Mutating a nanobody against ribosome-binding factor A

The target is ribosome-binding factor A from Betaproteobacteria: MPKNFTRSDRIAQQLQRDLAELIRAELDHPKASLITITDVEVTRDYSHAKVFYTFLGTAEEAEAIAAKLEAAKGYLRSELARGFKLFKMPELHFHYDHSVEQGMHLDSLIAEAGRLPKAPDEEA

The starting nanobody, numbered sequentially rather than by an antibody scheme: QVQLQESGGGLVQAGGSLRLSCKASGIDLEDYAVTWYRQAPGKERELVALITSTGTSNTVDSVKGRFTISRDNVQNTVYLEMNNLKPEDTAVYYCNATRGSKRRKYWGQGTQVTVSS

The two are predicted to dock like this:
Amino acid sequence: MPKNFTRSDRIAQQLQRDLAELIRAELDHPKASLITITDVEVTRDYSHAKVFYTFLGTAEEAEAIAAKLEAAKGYLRSELARGFKLFKMPELHFHYDHSVEQGMHLDSLIAEAGRLPKAPDEEA
Amino acid sequence: QVQLQESGGGLVQAGGSLRLSCKASGIDLEDYAVTWYRQAPGKERELVALITSTGTSNTVDSVKGRFTISRDNVQNTVYLEMNNLKPEDTAVYYCNATRGSKRRKYWGQGTQVTVSS
């Protein structure tokens, strides 16, 4: 292992697994199975979780999916809390993972081929 | 330094099968989501399949039931099993590794898949 896992890293991995299962099983949308949780980042104080996801449908369907996830985030948090032995369950914040669209564009490929370290905020 | 290397491409008859590999060095691929893309000549690059660091996978509708993505974290490798190949699957296939939207993306060099009738 090149580094120690922090407690927040372990929680993030567990949330990613559990949330993926919950969304597949519980979200009320016919295309919920096309949602993929690509990463979860948890703050050091465990108060917030950024949940990155992608959706393998149309852009219009993705808007509806985003609305469904937003509407369900309190329910999902409550269900996750039943399975976790945390003192506090983080608030969930869903963020669409635009890396899929970026990977489909030639300009993004040229930027990666040019190989300078990119600042974390280059896509925002 | 980080490298992703695709392999396993080649020429295959329609209906045939191939397994592509995306092997990483310089990173621990188990921490990354891995996405396969493909690009046919003169066309835009398109998504094919993805697998998350926790093993959840998904494929686009056009290859669903024919392509399977999997990971072997011991070998630091992600696979794309392609069955019942069709001429329209002909493309250069690329793997990409990402971790969160703020992280740097790593790309392989691509492997050619050619499906003849």

All structures here are models, and the effects on binding are estimated from them without any experimental test.

The first trial is Lys102→Val in the binder's CDR3, where the lysine makes no steady contact with the target. With this mutation, predicted affinity falls, and the starting design remains the baseline. The variant cannot be placed on the target with confidence, so contacts do not explain the loss.

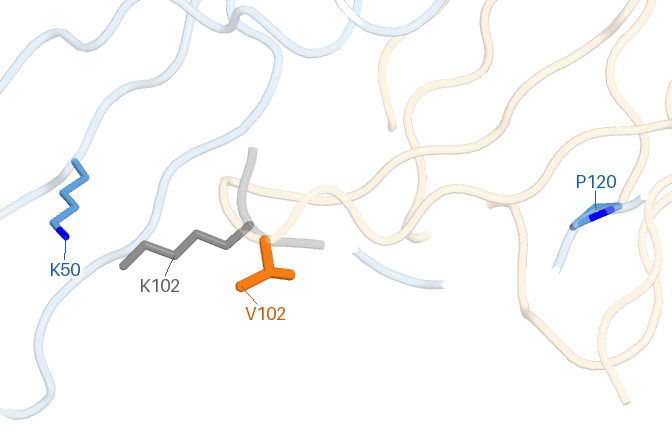
Binder Lys102→Val near target Lys50 and Pro120, with the old side chain in gray, the new one in orange and target residues in blue. Here and below, any dashes link polar atoms that lie close in one sampled model; some don't hold up in repeat predictions, and the text doesn't count them.

Next comes Thr98→Arg, also in CDR3, replacing a threonine that only grazes target Ser99. The modeled hold is neither tighter nor looser, and the mutation is not kept. In a shifted pose, the arginine forms a salt bridge with target Asp97 and both packs against and hydrogen-bonds to target Ser99. Binder Lys105, however, loses its hydrogen bond to target Gln102, which may offset those gains.

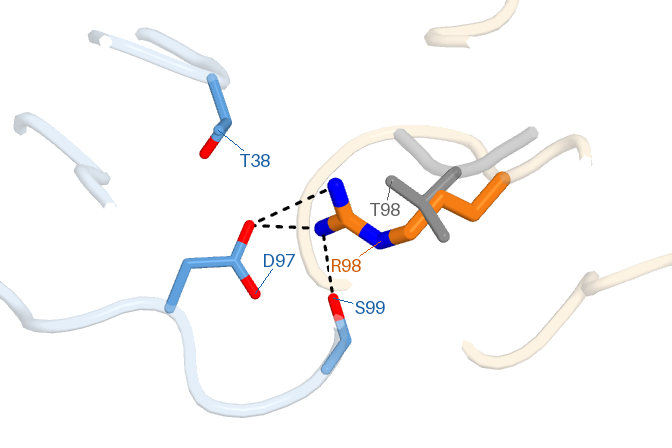
Binder Thr98→Arg with target Thr38, Asp97 and Ser99.

The third trial pairs Leu50→Pro with Thr54→Ala in CDR2. The leucine rests against target Thr36, and the threonine against Gln16 and Arg17 on a target helix. The pair is predicted to be affinity-reducing and is dropped. No reliable pose emerges. Proline could distort the backbone and alanine offers less packing surface, but the two effects cannot be separated.

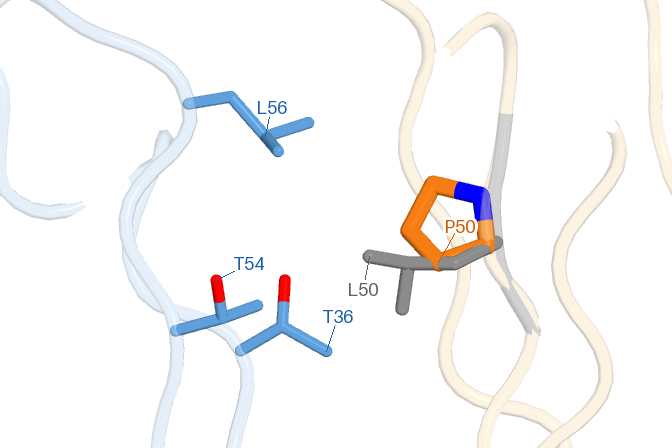
Binder Leu50→Pro laid onto the earlier design's pose, with target Thr36, Thr54 and Leu56.

Lys102→Trp puts a large aromatic ring in place of the CDR3 lysine that lacks a steady partner. So modified, the binder loses predicted affinity, and the baseline stands. The binding geometry is uncertain, but extra bulk appears to be no substitute for lysine.

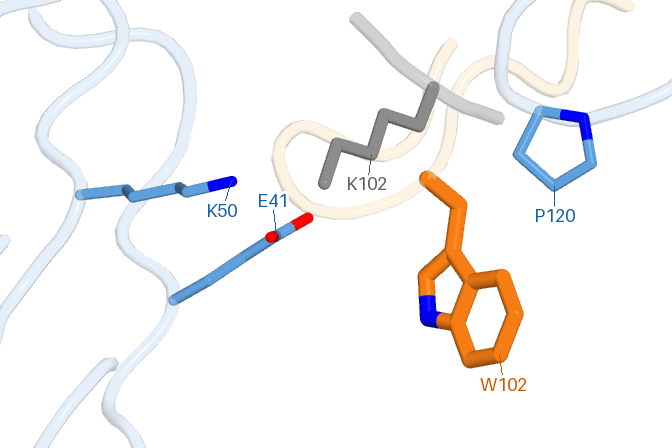
Binder Lys102→Trp laid onto the earlier design's pose, with target Glu41, Lys50 and Pro120.

Lys102→Leu replaces the same unpartnered lysine with an aliphatic side chain nearer its own size. The expected hold is looser, so lysine stays. Again there is no dependable pose. Three differently shaped hydrophobic residues have now fared worse, which suggests that charge or polarity matters here.

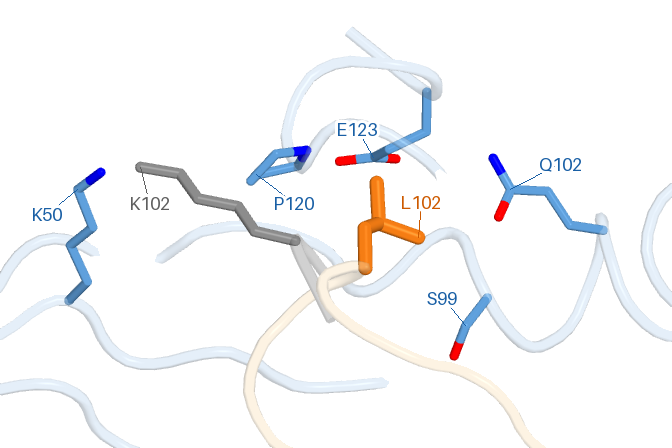
Binder Lys102→Leu laid onto the earlier design's pose, with target Lys50, Ser99, Gln102, Pro120 and Glu123.

The sixth trial combines Ser53→Glu and Thr54→Gln in CDR2. The serine just brushes target Gln16, while the threonine lies against target Gln16 and Arg17. The prediction marks this pair as affinity-reducing, and neither mutation is retained. The model gives no trustworthy placement. Longer side chains may fit poorly against the helix, or the added charge may be unwelcome, but neither mutation is tested alone.

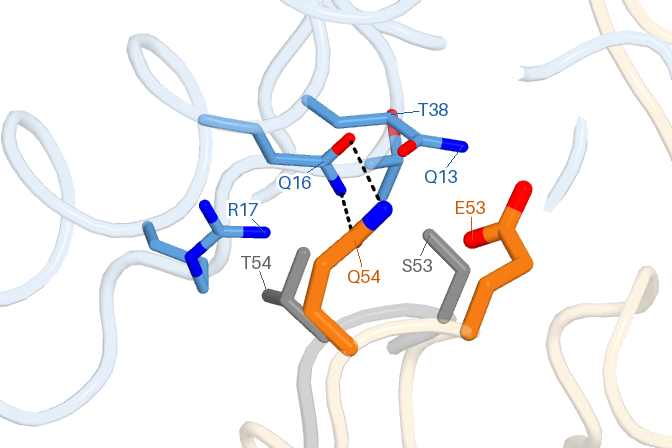
Binder Ser53→Glu and Thr54→Gln with target Gln13, Gln16, Arg17 and Thr38.

In CDR1, Ala33→Phe enlarges a residue that has no consistent contact with the target. Through this one mutation, predicted affinity rises sharply, and the variant becomes the baseline. The pose shifts, and the ring packs against target Thr38, on a strand, and Val100, on a helix. It probably fills space that alanine cannot reach, burying the methyl groups of both residues.

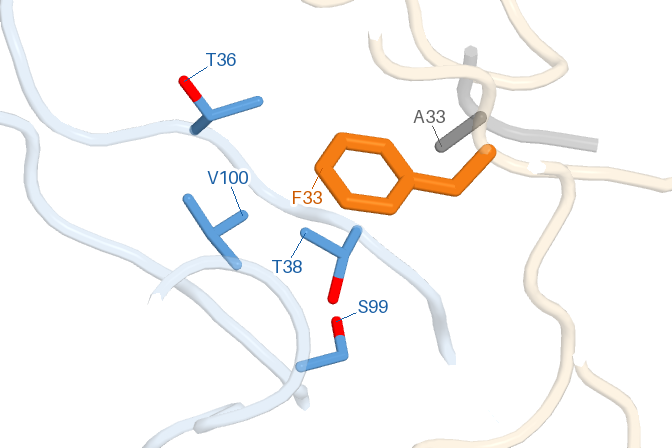
Binder Ala33→Phe with target Thr36, Thr38, Ser99 and Val100.

With binder Phe33 in place, Thr56→Ser removes a methyl group from a CDR2 residue at the edge of contact with target Ala20. The computed hold is about the same, and threonine stays. Although the pose moves, serine makes the same glancing contact, so the methyl seems to contribute little.

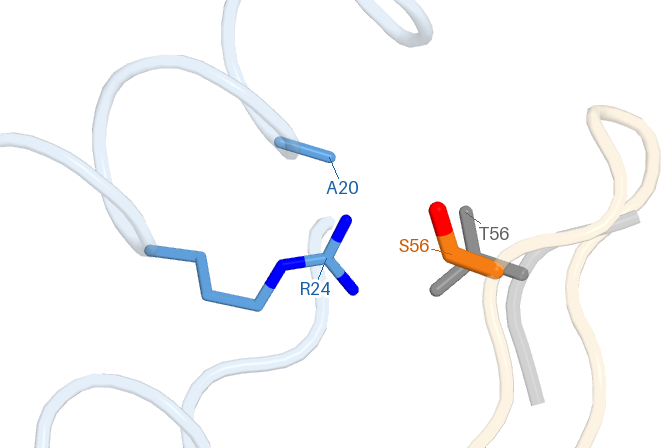
Binder Thr56→Ser with target Ala20 and Arg24.

Leu50→Glu introduces a charge in CDR2, where the leucine now packs against target Thr36 and Leu56. This mutation is predicted to be strongly affinity-reducing and is discarded. The variant has no convincing pose. A likely reason is that a carboxylate would have to shed water to occupy a largely nonpolar contact, with little to repay the cost.

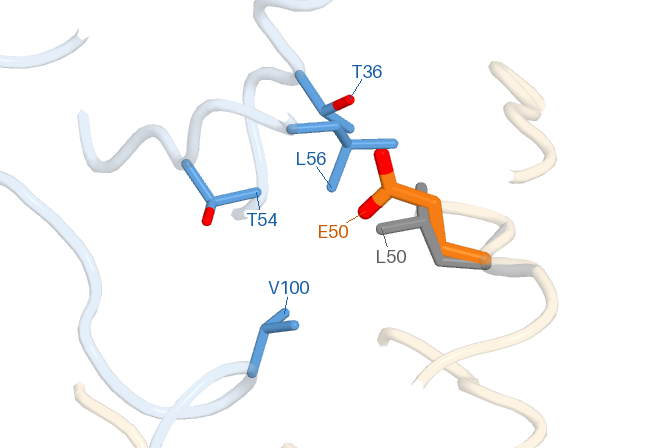
Binder Leu50→Glu laid onto the earlier design's pose, with target Thr36, Thr54, Leu56 and Val100.

The tenth trial is Thr52→Trp, at a CDR2 position in light contact with target Gln16, Thr36 and Ile37. With tryptophan there, predicted affinity falls steeply, and the baseline is unchanged. The complex cannot be modeled with confidence. I suspect that light contact with several residues signals a confined space here, too small for an indole ring.

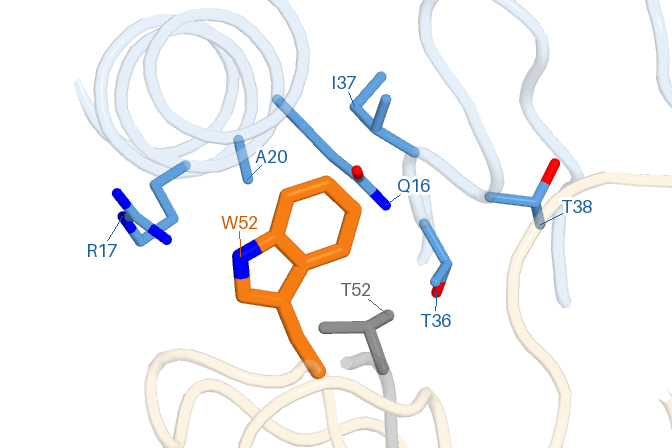
Binder Thr52→Trp with target Gln16, Arg17, Ala20, Thr36, Ile37 and Thr38.

Back in CDR1, Asp31→Tyr replaces an aspartate that lies against target Lys3 and forms a salt bridge with it. The modeled hold is tighter, and the tyrosine joins the baseline. Its ring packs against target Phe5. As the pose adjusts, binder Thr54 reaches target Gln13, and binder Gly100 and Ser101 gain backbone hydrogen bonds to target Asp39 and Glu41, respectively, while binder Leu50 loses its packing on target Thr36. Aromatic packing may be worth more than a salt bridge near the target's N-terminus, though the new CDR3 bonds could also contribute.

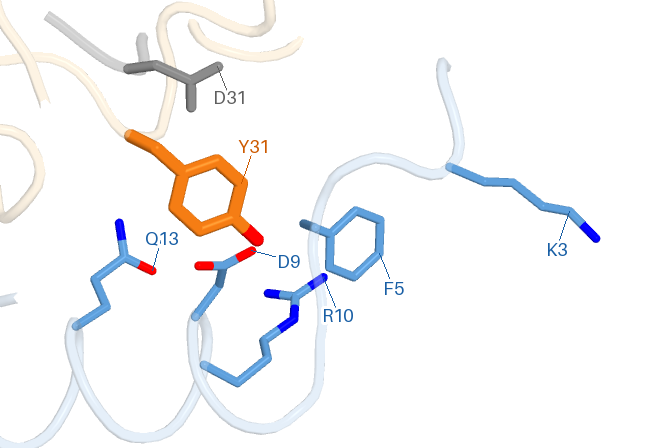
Binder Asp31→Tyr with target Lys3, Phe5, Asp9, Arg10 and Gln13.

The twelfth trial couples Thr56→Asn in CDR2 with Gly100→Ala in CDR3. The threonine by now has no stable contact, and the glycine makes its backbone hydrogen bond to target Asp39. Together they are predicted to be affinity-enhancing, and both are carried forward. The asparagine only skims target Ala20 and Arg24, while the alanine keeps the backbone bond and adds packing against target Phe52.

In the shifted pose, binder Ser101 bonds to target Asp39 through both backbone and side chain, and trades its backbone bond to target Glu41 for packing. Binder Arg103 gives up a salt bridge with target Asp39 and its contact with target Phe52. A closer fit of CDR3 against the target's strands is a plausible explanation, but neither mutation can be credited alone.

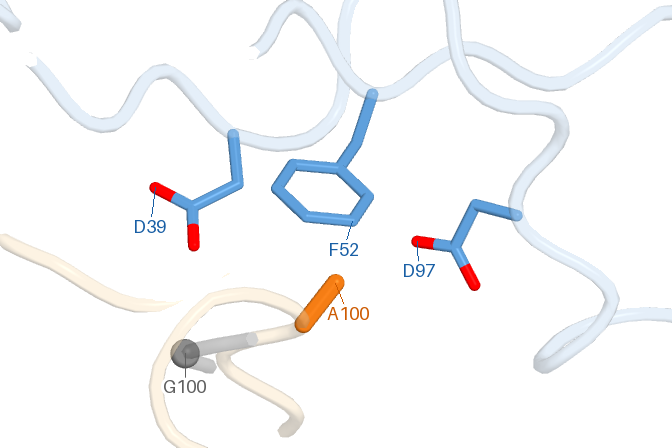
Binder Gly100→Ala, with the old binder laid onto the new pose, beside target Asp39, Phe52 and Asp97.

Thr98→Ser trims the CDR3 threonine, which still only grazes target Ser99. This modification lowers predicted affinity, so threonine is retained. Serine makes no steady contact, and the pose moves. Binder Phe33 trades target Val100 for Ser99, and binder Leu50 trades target Leu56 for Thr36. Binder Tyr37 loses a hydrogen bond to the backbone of target Ser99, while binder Asn58 gains one to that of target Ser33. Since arginine was tolerated here in the starting design, the position may need more bulk than serine offers to support the hydrophobic packing nearby.

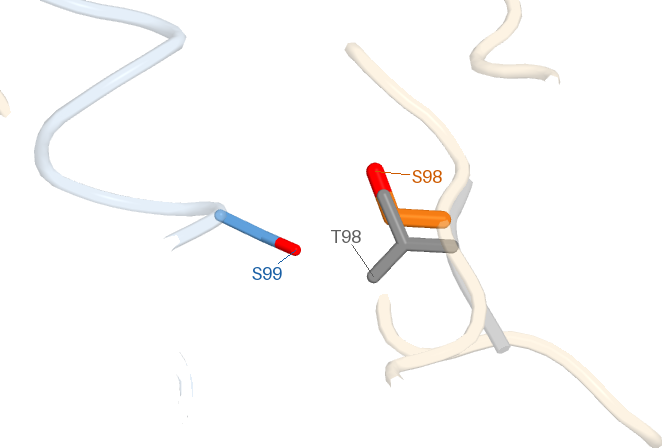
Binder Thr98→Ser with target Ser99.

Thr54→Val exchanges a hydroxyl for a methyl where CDR2 meets target Gln16 and Arg17. The predicted hold is essentially unchanged, and the baseline stays. Valine keeps both contacts and adds target Gln13, while binder Leu47 and Thr98 pick up packing against target Leu56 and Ser99, respectively. The hydroxyl seems dispensable when the small, branched shape is preserved.

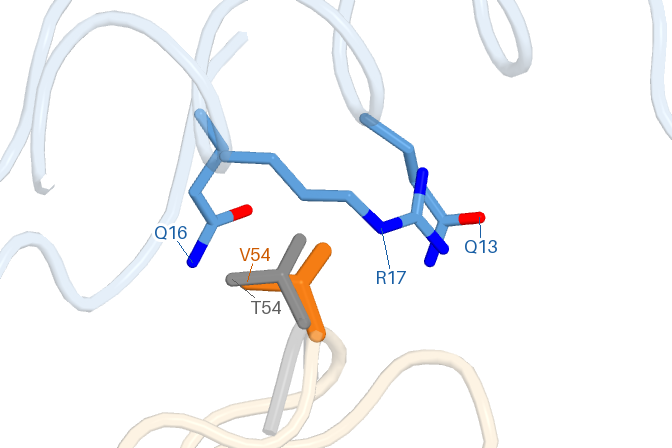
Binder Thr54→Val with target Gln13, Gln16 and Arg17.

Asp28→Ile places a hydrophobic side chain in CDR1, where the aspartate makes only faint contact with target Pro2. It is computed to be affinity-neutral and is not adopted. Isoleucine finds no steady partner, although binder Thr98 gains packing against target Ser99. The position probably lies outside the working interface.

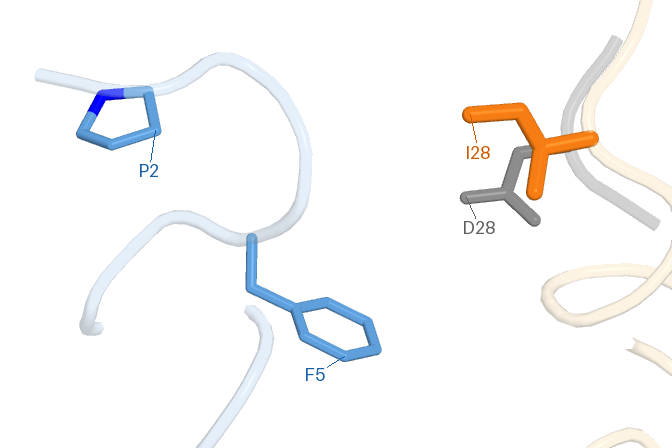
Binder Asp28→Ile with target Pro2 and Phe5.

The best design overall carries Asp31→Tyr, Ala33→Phe, Thr56→Asn and Gly100→Ala. It has a confidently modeled interface and is predicted to bind far better than the starting nanobody.

Its sequence: QVQLQESGGGLVQAGGSLRLSCKASGIDLEYYFVTWYRQAPGKERELVALITSTGNSNTVDSVKGRFTISRDNVQNTVYLEMNNLKPEDTAVYYCNATRASKRRKYWGQGTQVTVSS

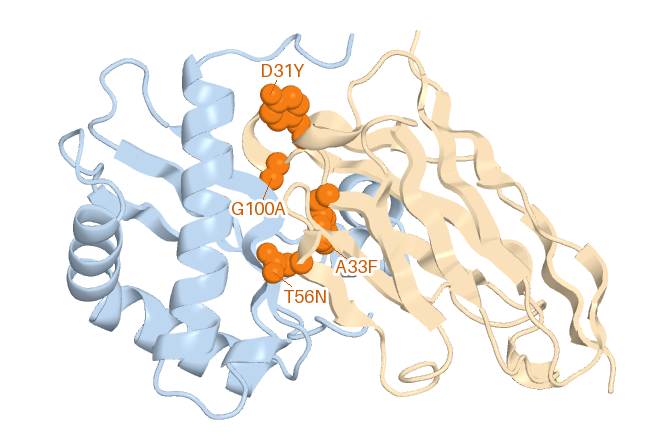
The whole final complex, with the target in pale blue, the binder in pale orange and the side chains that differ from the start as orange spheres.

Against this target, the predictions favor aromatic side chains in CDR1. Binder Phe33 gives the largest gain and spans target Thr38 and Val100, while binder Tyr31 covers target Phe5, Asp9 and Gln13. They also favor a nonpolar residue at binder position 50, where leucine meets target Leu56. Framework residues Tyr37, Leu47 and Trp107, never varied, cover the target helix bearing Val100, Gly103 and Met104.

In CDR3, the favored design sets small residues, Ala100 and Ser101, against target Asp39 and Phe52. Positive charges flank them, with binder Arg99 pairing with target Asp9 and binder Lys102 with target Glu41. In CDR2, compact side chains at positions 52 to 54 appear to suit the target helix around Gln16 and Arg17. On the binder, the predictions argue against hydrophobic replacements for Lys102, an acid at position 50, a bulky ring at 52 and shrinking Thr98 to serine. From paired mutations only, they also caution against proline at 50 with alanine at 54, and against lengthening 53 and 54 together.